# A nanobody against the helices of a TfoX C-terminal domain

An aspartate stood out at this binding site: a negative charge on a target helix, right beside a cluster of leucines. The target was a bacterial TfoX C-terminal domain-containing protein, and the binder was a nanobody. All the structures and binding outcomes described here were computational predictions, and none was measured.

Target sequence: MRERPISALPNLGPKTAEWLAAVGITSEAELRAIGPVEAWQRLKAAQPELITVNALYALHGALTNQHWAALPQDLRALLRKDAGVE

Starting nanobody: EVQLVESGGGLVQPGGSLRLSCAASGRTSSITNMAWYRQAPGKGRELVAGILDGGNTFYADSVKGRFTISRDNAKNTLYLQMNSLRPEDTAVYYCVANVRVLVSPNPRVYRFKKYWGQGTLVTVSS

Residues are numbered sequentially along each chain, without an antibody numbering scheme. Each trial was built on and compared with the best design so far, called the reference, which at first was the starting nanobody.

## The polar contacts of CDR3

The first trial changed the binder's Arg111 to Lys. This CDR3 arginine had rested against the target's Leu78 and formed a salt bridge with its Asp82. The variant underperformed in silico and was set aside. It could not be placed reliably on the target, but since lysine kept the positive charge, arginine's reach or its flat guanidinium group probably mattered too.

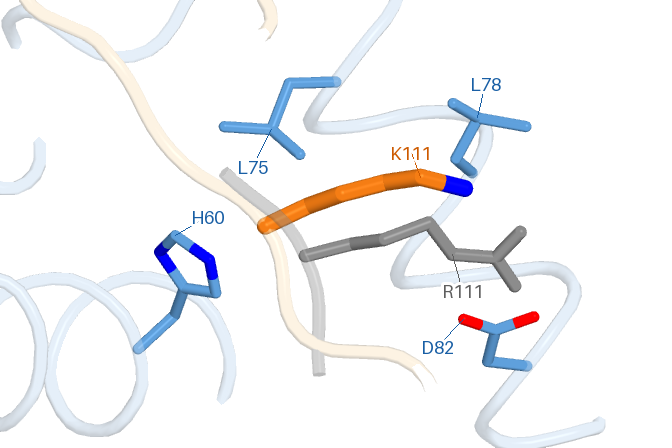
Arg111 to Lys, with the old side chain in gray, the new one in orange, and the target's His60, Leu75, Leu78 and Asp82 in blue. Each close-up shows one of several predicted models, with close polar atoms joined by dashes; the description keeps to bonds found in a majority of the models.

The second trial combined two binder replacements, Arg111 to Met and Lys114 to Met. While Arg111 had paired with the target's Asp82, Lys114 had made a salt bridge with the target's Glu38 and a hydrogen bond to the backbone of its Ile34. Predicted affinity was lower, and no dependable binding geometry emerged. Methionine is long but uncharged, so the loss of salt bridges was a likely cause, although the cost could not be divided between the replacements.

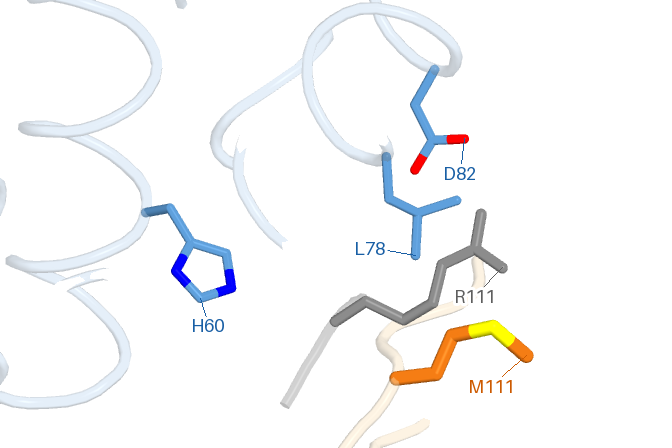
Arg111 to Met, overlaid on the reference pose beside the target's His60, Leu78 and Asp82.

In the third trial, the only replacement was Lys114 to Asn, at the binder position that had engaged the target's Glu38 and Ile34. This design came out behind in the prediction, with its placement unresolved. Asparagine can donate a hydrogen bond, but it is short and neutral, and presumably could not stand in for a charged group reaching the glutamate.

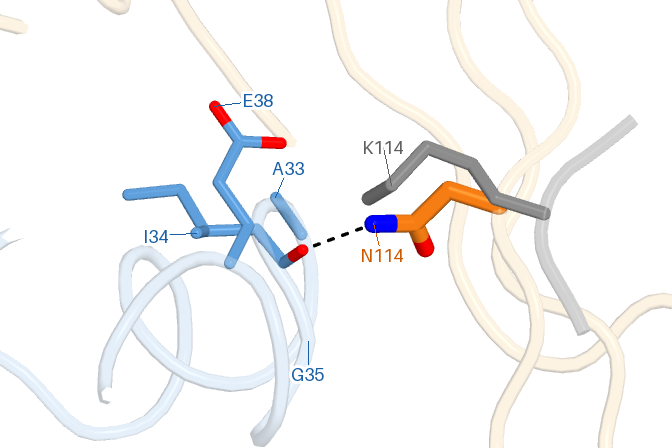
Lys114 to Asn, near the target's Ala33, Ile34, Gly35 and Glu38.

Elsewhere in CDR3, the binder's Asn98 had hydrogen-bonded to the backbone of the target's Ala33. The fourth trial changed Asn98 to Tyr. Its predicted affinity was lower, so the starting nanobody remained the reference. The new contacts were uncertain, but a large ring may have fitted poorly where a small amide had approached the target's main chain.

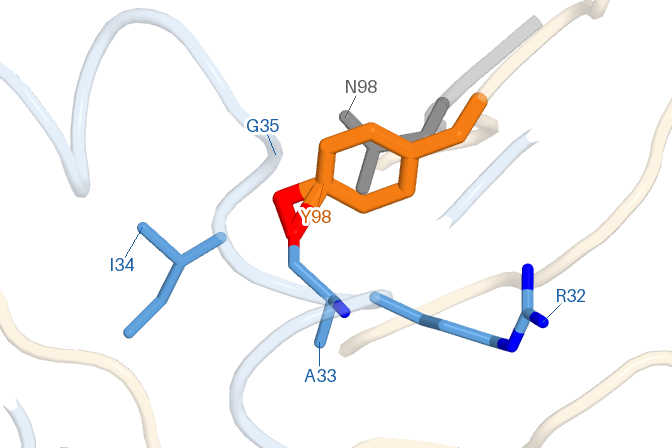
Asn98 to Tyr, alongside the target's Arg32, Ala33, Ile34 and Gly35.

## CDR1, CDR2 and the hydrophobic patches

The fifth trial changed the binder's Phe58 to Val and Arg111 to Tyr. Phe58, in CDR2, had lain across the target's Ala29, Glu30 and Ala33, while Arg111 had met the target's Leu78 and Asp82. The pair outperformed the start in silico and became the reference. Val58 still touched Ala29 and Glu30, though no longer Ala33. Tyr111 settled against the target's Leu75, Leu78 and Leu79 and hydrogen-bonded to Asp82. Either less bulk in CDR2 or broader leucine contact might have helped, and this trial alone could not say which.

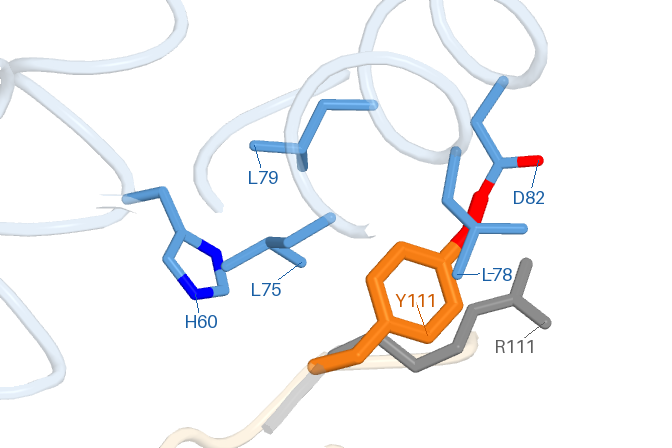
Arg111 to Tyr, among the target's His60, Leu75, Leu78, Leu79 and Asp82.

The sixth trial moved to CDR1 with Asn33 to Trp. This binder asparagine had made a hydrogen bond to the backbone of the target's Arg32. The variant came out far behind in the prediction and had no trustworthy pose. A plausible reading was that the bulky indole crowded the helix and disrupted a close polar contact.

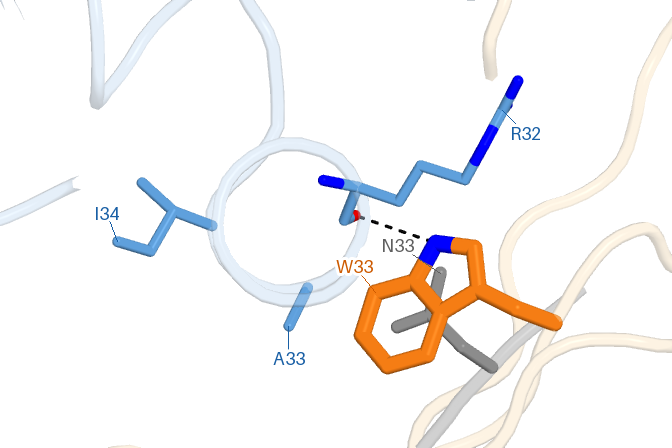
The binder's Asn33 to Trp, facing the target's Arg32, Ala33 and Ile34.

Next came Val58 to Tyr, in the seventh trial, where the binder's valine had been touching the target's Ala29 and Glu30. Predicted affinity was much lower, and valine stayed. The modelled complex was too uncertain to interpret, though this stretch of helix may have left little room for a ring extended by a hydroxyl.

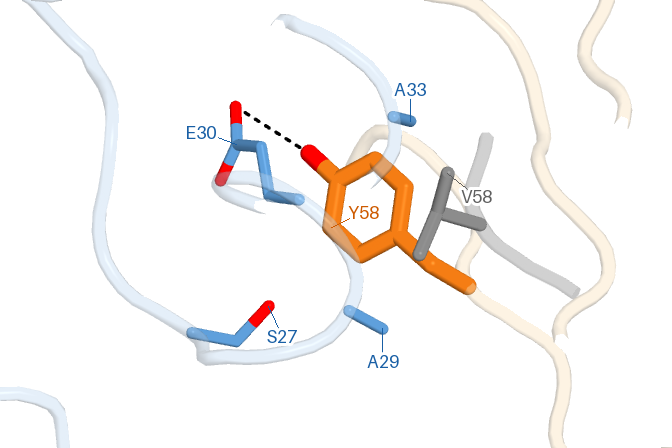
Val58 to Tyr, with the target's Ser27, Ala29, Glu30 and Ala33.

The eighth trial changed Phe112 to Thr in the binder's CDR3. The phenyl ring had nestled among the target's Pro36, His60, Leu63 and Thr64. This variant underperformed by a wide margin in silico, without settling into a clear binding mode. Small, polar threonine probably could not cover the surface that the ring had spanned between the helices.

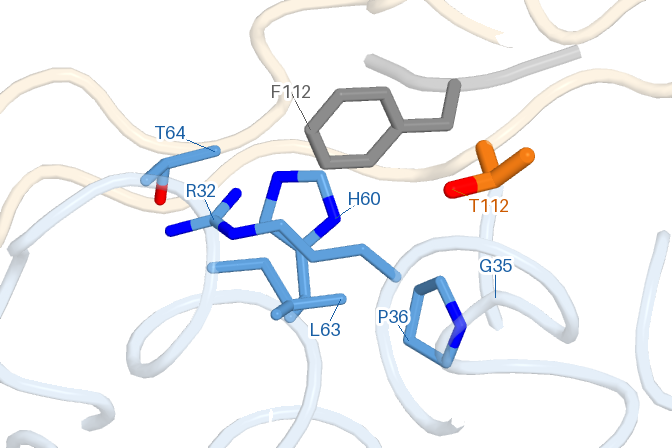
Phe112 to Thr, superimposed on the reference pose near the target's Pro36, His60, Leu63 and Thr64.

The ninth trial changed the binder's Tyr111 back to Arg while keeping Val58. The tyrosine had contacted the target's Leu75, Leu78, Leu79 and Asp82. Arginine came out ahead in the prediction, making this the new reference. It again leaned on Leu78 and formed the salt bridge with Asp82, and the binder's Val103 now touched Leu78 as well. The charge pair seemed to be worth more than tyrosine's broader packing.

This also clarified the fifth trial. The reference now differed from the start only by Phe58 to Val, so that replacement was favorable by itself, and the earlier gain had apparently come despite the tyrosine. With valine ahead of both aromatic residues, position 58 appeared to suit a compact side chain.

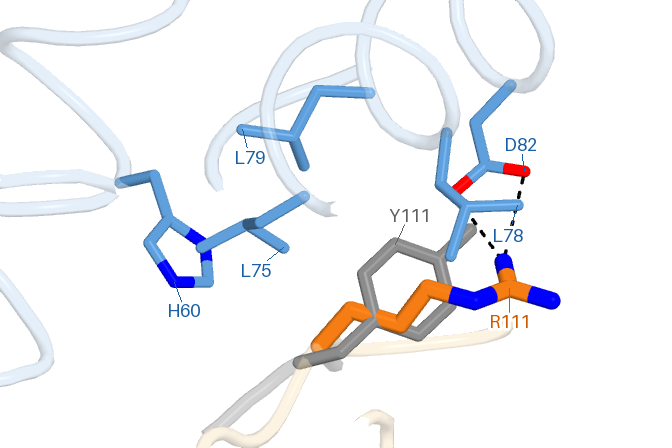
Tyr111 to Arg, beside the target's His60, Leu75, Leu78, Leu79 and Asp82.

## The salt bridges to the target's Asp82 and Glu38

In the tenth trial, the replacement was Arg111 to Val, again at the binder residue that had met the target's Leu78 and Asp82. Predicted affinity was far lower, and the interface could not be defined with confidence. Valine offered neither length nor a polar tip. Taken with the lysine and tyrosine results, this suggested that the position was best served by reach, charge and hydrogen bonding together.

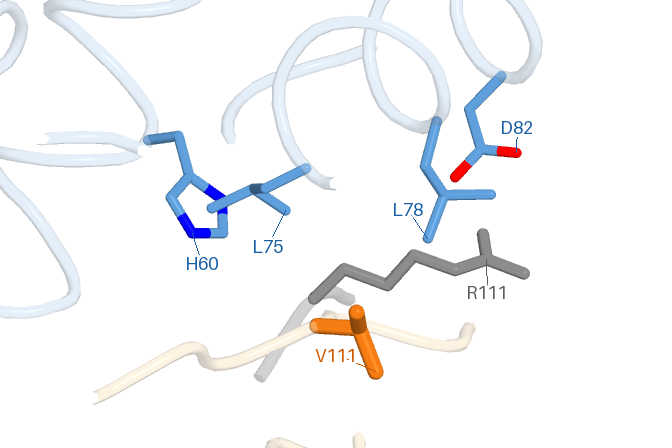
Arg111 to Val, shown with the target's His60, Leu75, Leu78 and Asp82.

The eleventh trial changed the binder's Lys114 to Leu. The lysine had bonded to the target's Glu38 side chain and Ile34 backbone. In the prediction, leucine came out far behind. No reliable pose was available, but a hydrocarbon side chain could make neither bond and might have left the glutamate's charge poorly compensated.

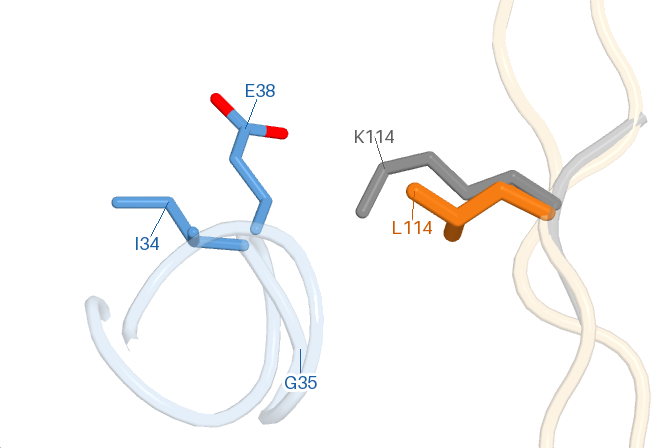
Lys114 to Leu, laid onto the reference pose by the target's Ile34, Gly35 and Glu38.

## CDR3 at the leucine cluster, and the neighboring backbone contacts

The twelfth trial changed Val109 to Asp. This binder valine had sat against the target's Pro72, in a loop, and its Leu75. The variant outperformed the reference in silico and took its place. Asp109 only grazed Pro72, but the binder's Val103 gained contact with the target's Leu75, and the binder's Tyr110 with the target's Thr64. The benefit may therefore have been indirect, with a water-loving side chain allowing the rest of CDR3 to settle more closely.

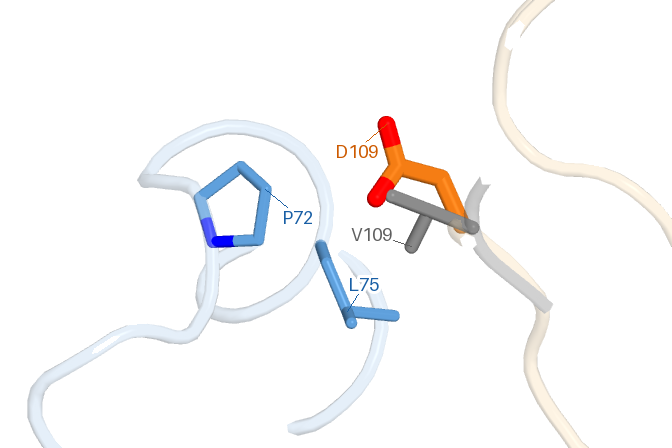
Val109 to Asp, next to the target's Pro72 and Leu75.

The thirteenth trial paired Asn33 to Trp with Lys114 to Glu. The binder's asparagine had bonded to the backbone of the target's Arg32, and its lysine to the target's Ile34 and Glu38. Predicted affinity was much lower, with no convincing placement. Tryptophan had already been costly alone, and a glutamate facing Glu38 would be expected to repel it, but the share of that charge reversal was not isolated.

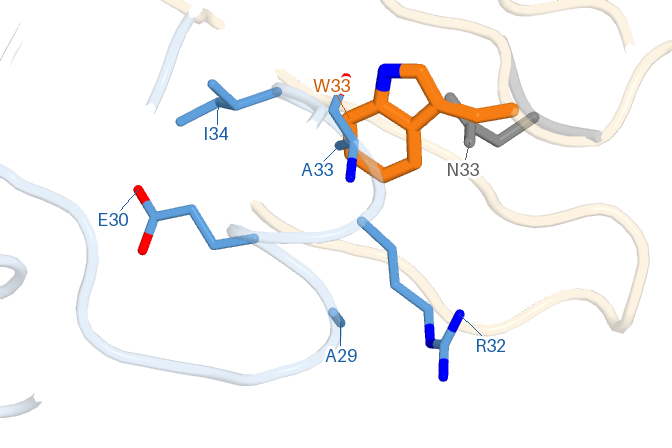
The binder's Asn33 to Trp, overlaid on the reference pose with the target's Ala29, Glu30, Arg32, Ala33 and Ile34.

For the fourteenth trial, the replacement was Tyr110 to Ile. The binder's tyrosine had touched the target's Thr64 and used its own backbone to hydrogen-bond with the target's His60. The variant came out about level in the prediction, and the reference was kept. Ile110 preserved both interactions, although the binder's Val103 lost touch with the target's Leu75. The tolerance probably arose because a main-chain hydrogen bond does not require a particular side chain.

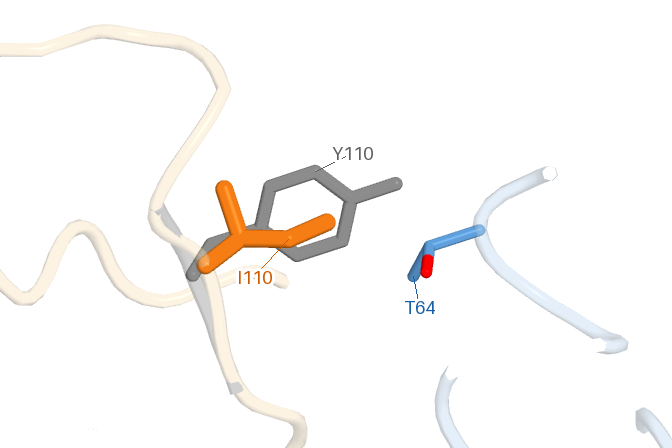
Tyr110 to Ile, against the target's Thr64.

The fifteenth trial changed the binder's Val103 to Asp, where valine had rested on the target's Leu75 and Leu78. It underperformed heavily in silico, and its contacts could not be established. Pressing a carboxylate against leucines would likely strip it of water without supplying a partner. The same replacement had helped at position 109, perhaps because the charge there could stay mostly outside the interface.

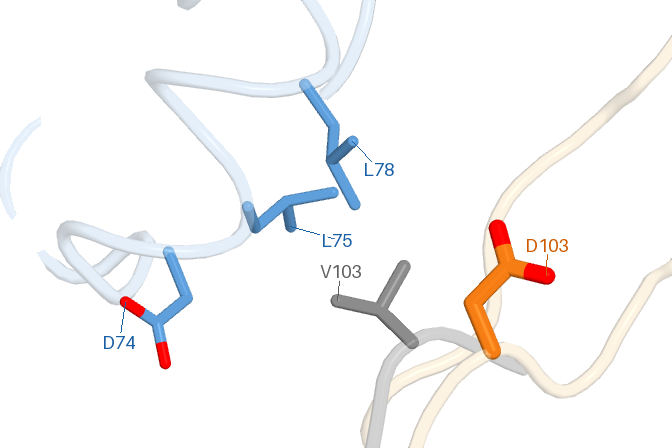
Val103 to Asp, superimposed on the reference pose near the target's Asp74, Leu75 and Leu78.

The sixteenth trial changed Tyr110 to Phe, at the binder residue that had contacted the target's His60 and Thr64. Predicted affinity was essentially unchanged, so tyrosine stayed. Phe110 kept the backbone hydrogen bond to His60 and the contact with Thr64, suggesting that the hydroxyl contributed little.

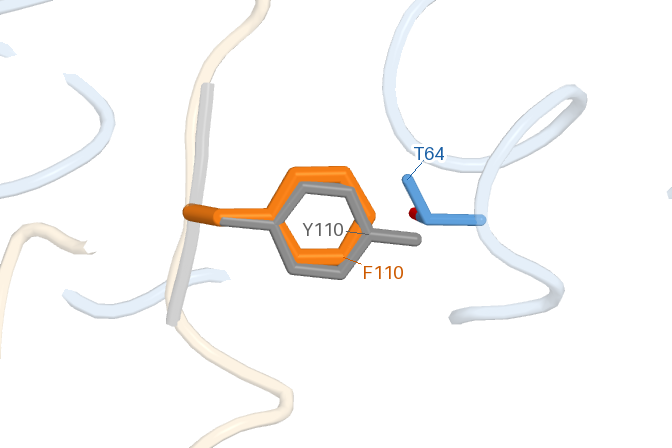
Tyr110 to Phe, beside the target's Thr64.

## The interface as a whole

The best design overall came from the twelfth trial and carried Phe58 to Val and Val109 to Asp. It came out far ahead of the start in the prediction, although confidence in its modelled interface was only moderate.

Final nanobody: EVQLVESGGGLVQPGGSLRLSCAASGRTSSITNMAWYRQAPGKGRELVAGILDGGNTVYADSVKGRFTISRDNAKNTLYLQMNSLRPEDTAVYYCVANVRVLVSPNPRDYRFKKYWGQGTLVTVSS

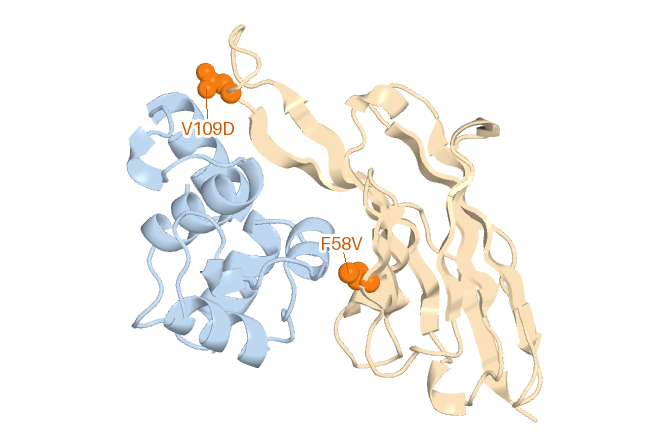
The whole final complex, with the target in pale blue, the binder in pale orange, and the changed side chains, Val58 and Asp109, as orange spheres.

What did this target want from a binder? The predictions favored long, positive side chains opposite its Asp82 and Glu38: arginine at binder position 111, where even lysine fell short, and lysine at 114. They favored an aromatic ring at 112 against the target's Pro36, His60 and Thr64, and compact hydrophobic residues at 103, against its leucines, and at 58, against its Ala29 and Glu30. Small amides suited binder positions 33 and 98, close to the target's backbone. The binder's Tyr37, Leu47 and Leu52 also made contact but were never varied.

There was more freedom at binder position 110, which accepted tyrosine, phenylalanine or isoleucine, and at the peripheral position 109, where aspartate was preferred to valine. The predictions argued against putting bulky rings at 33, 58 or 98, shrinking 112 to a small polar residue, placing a negative charge at 103, or giving up either salt bridge.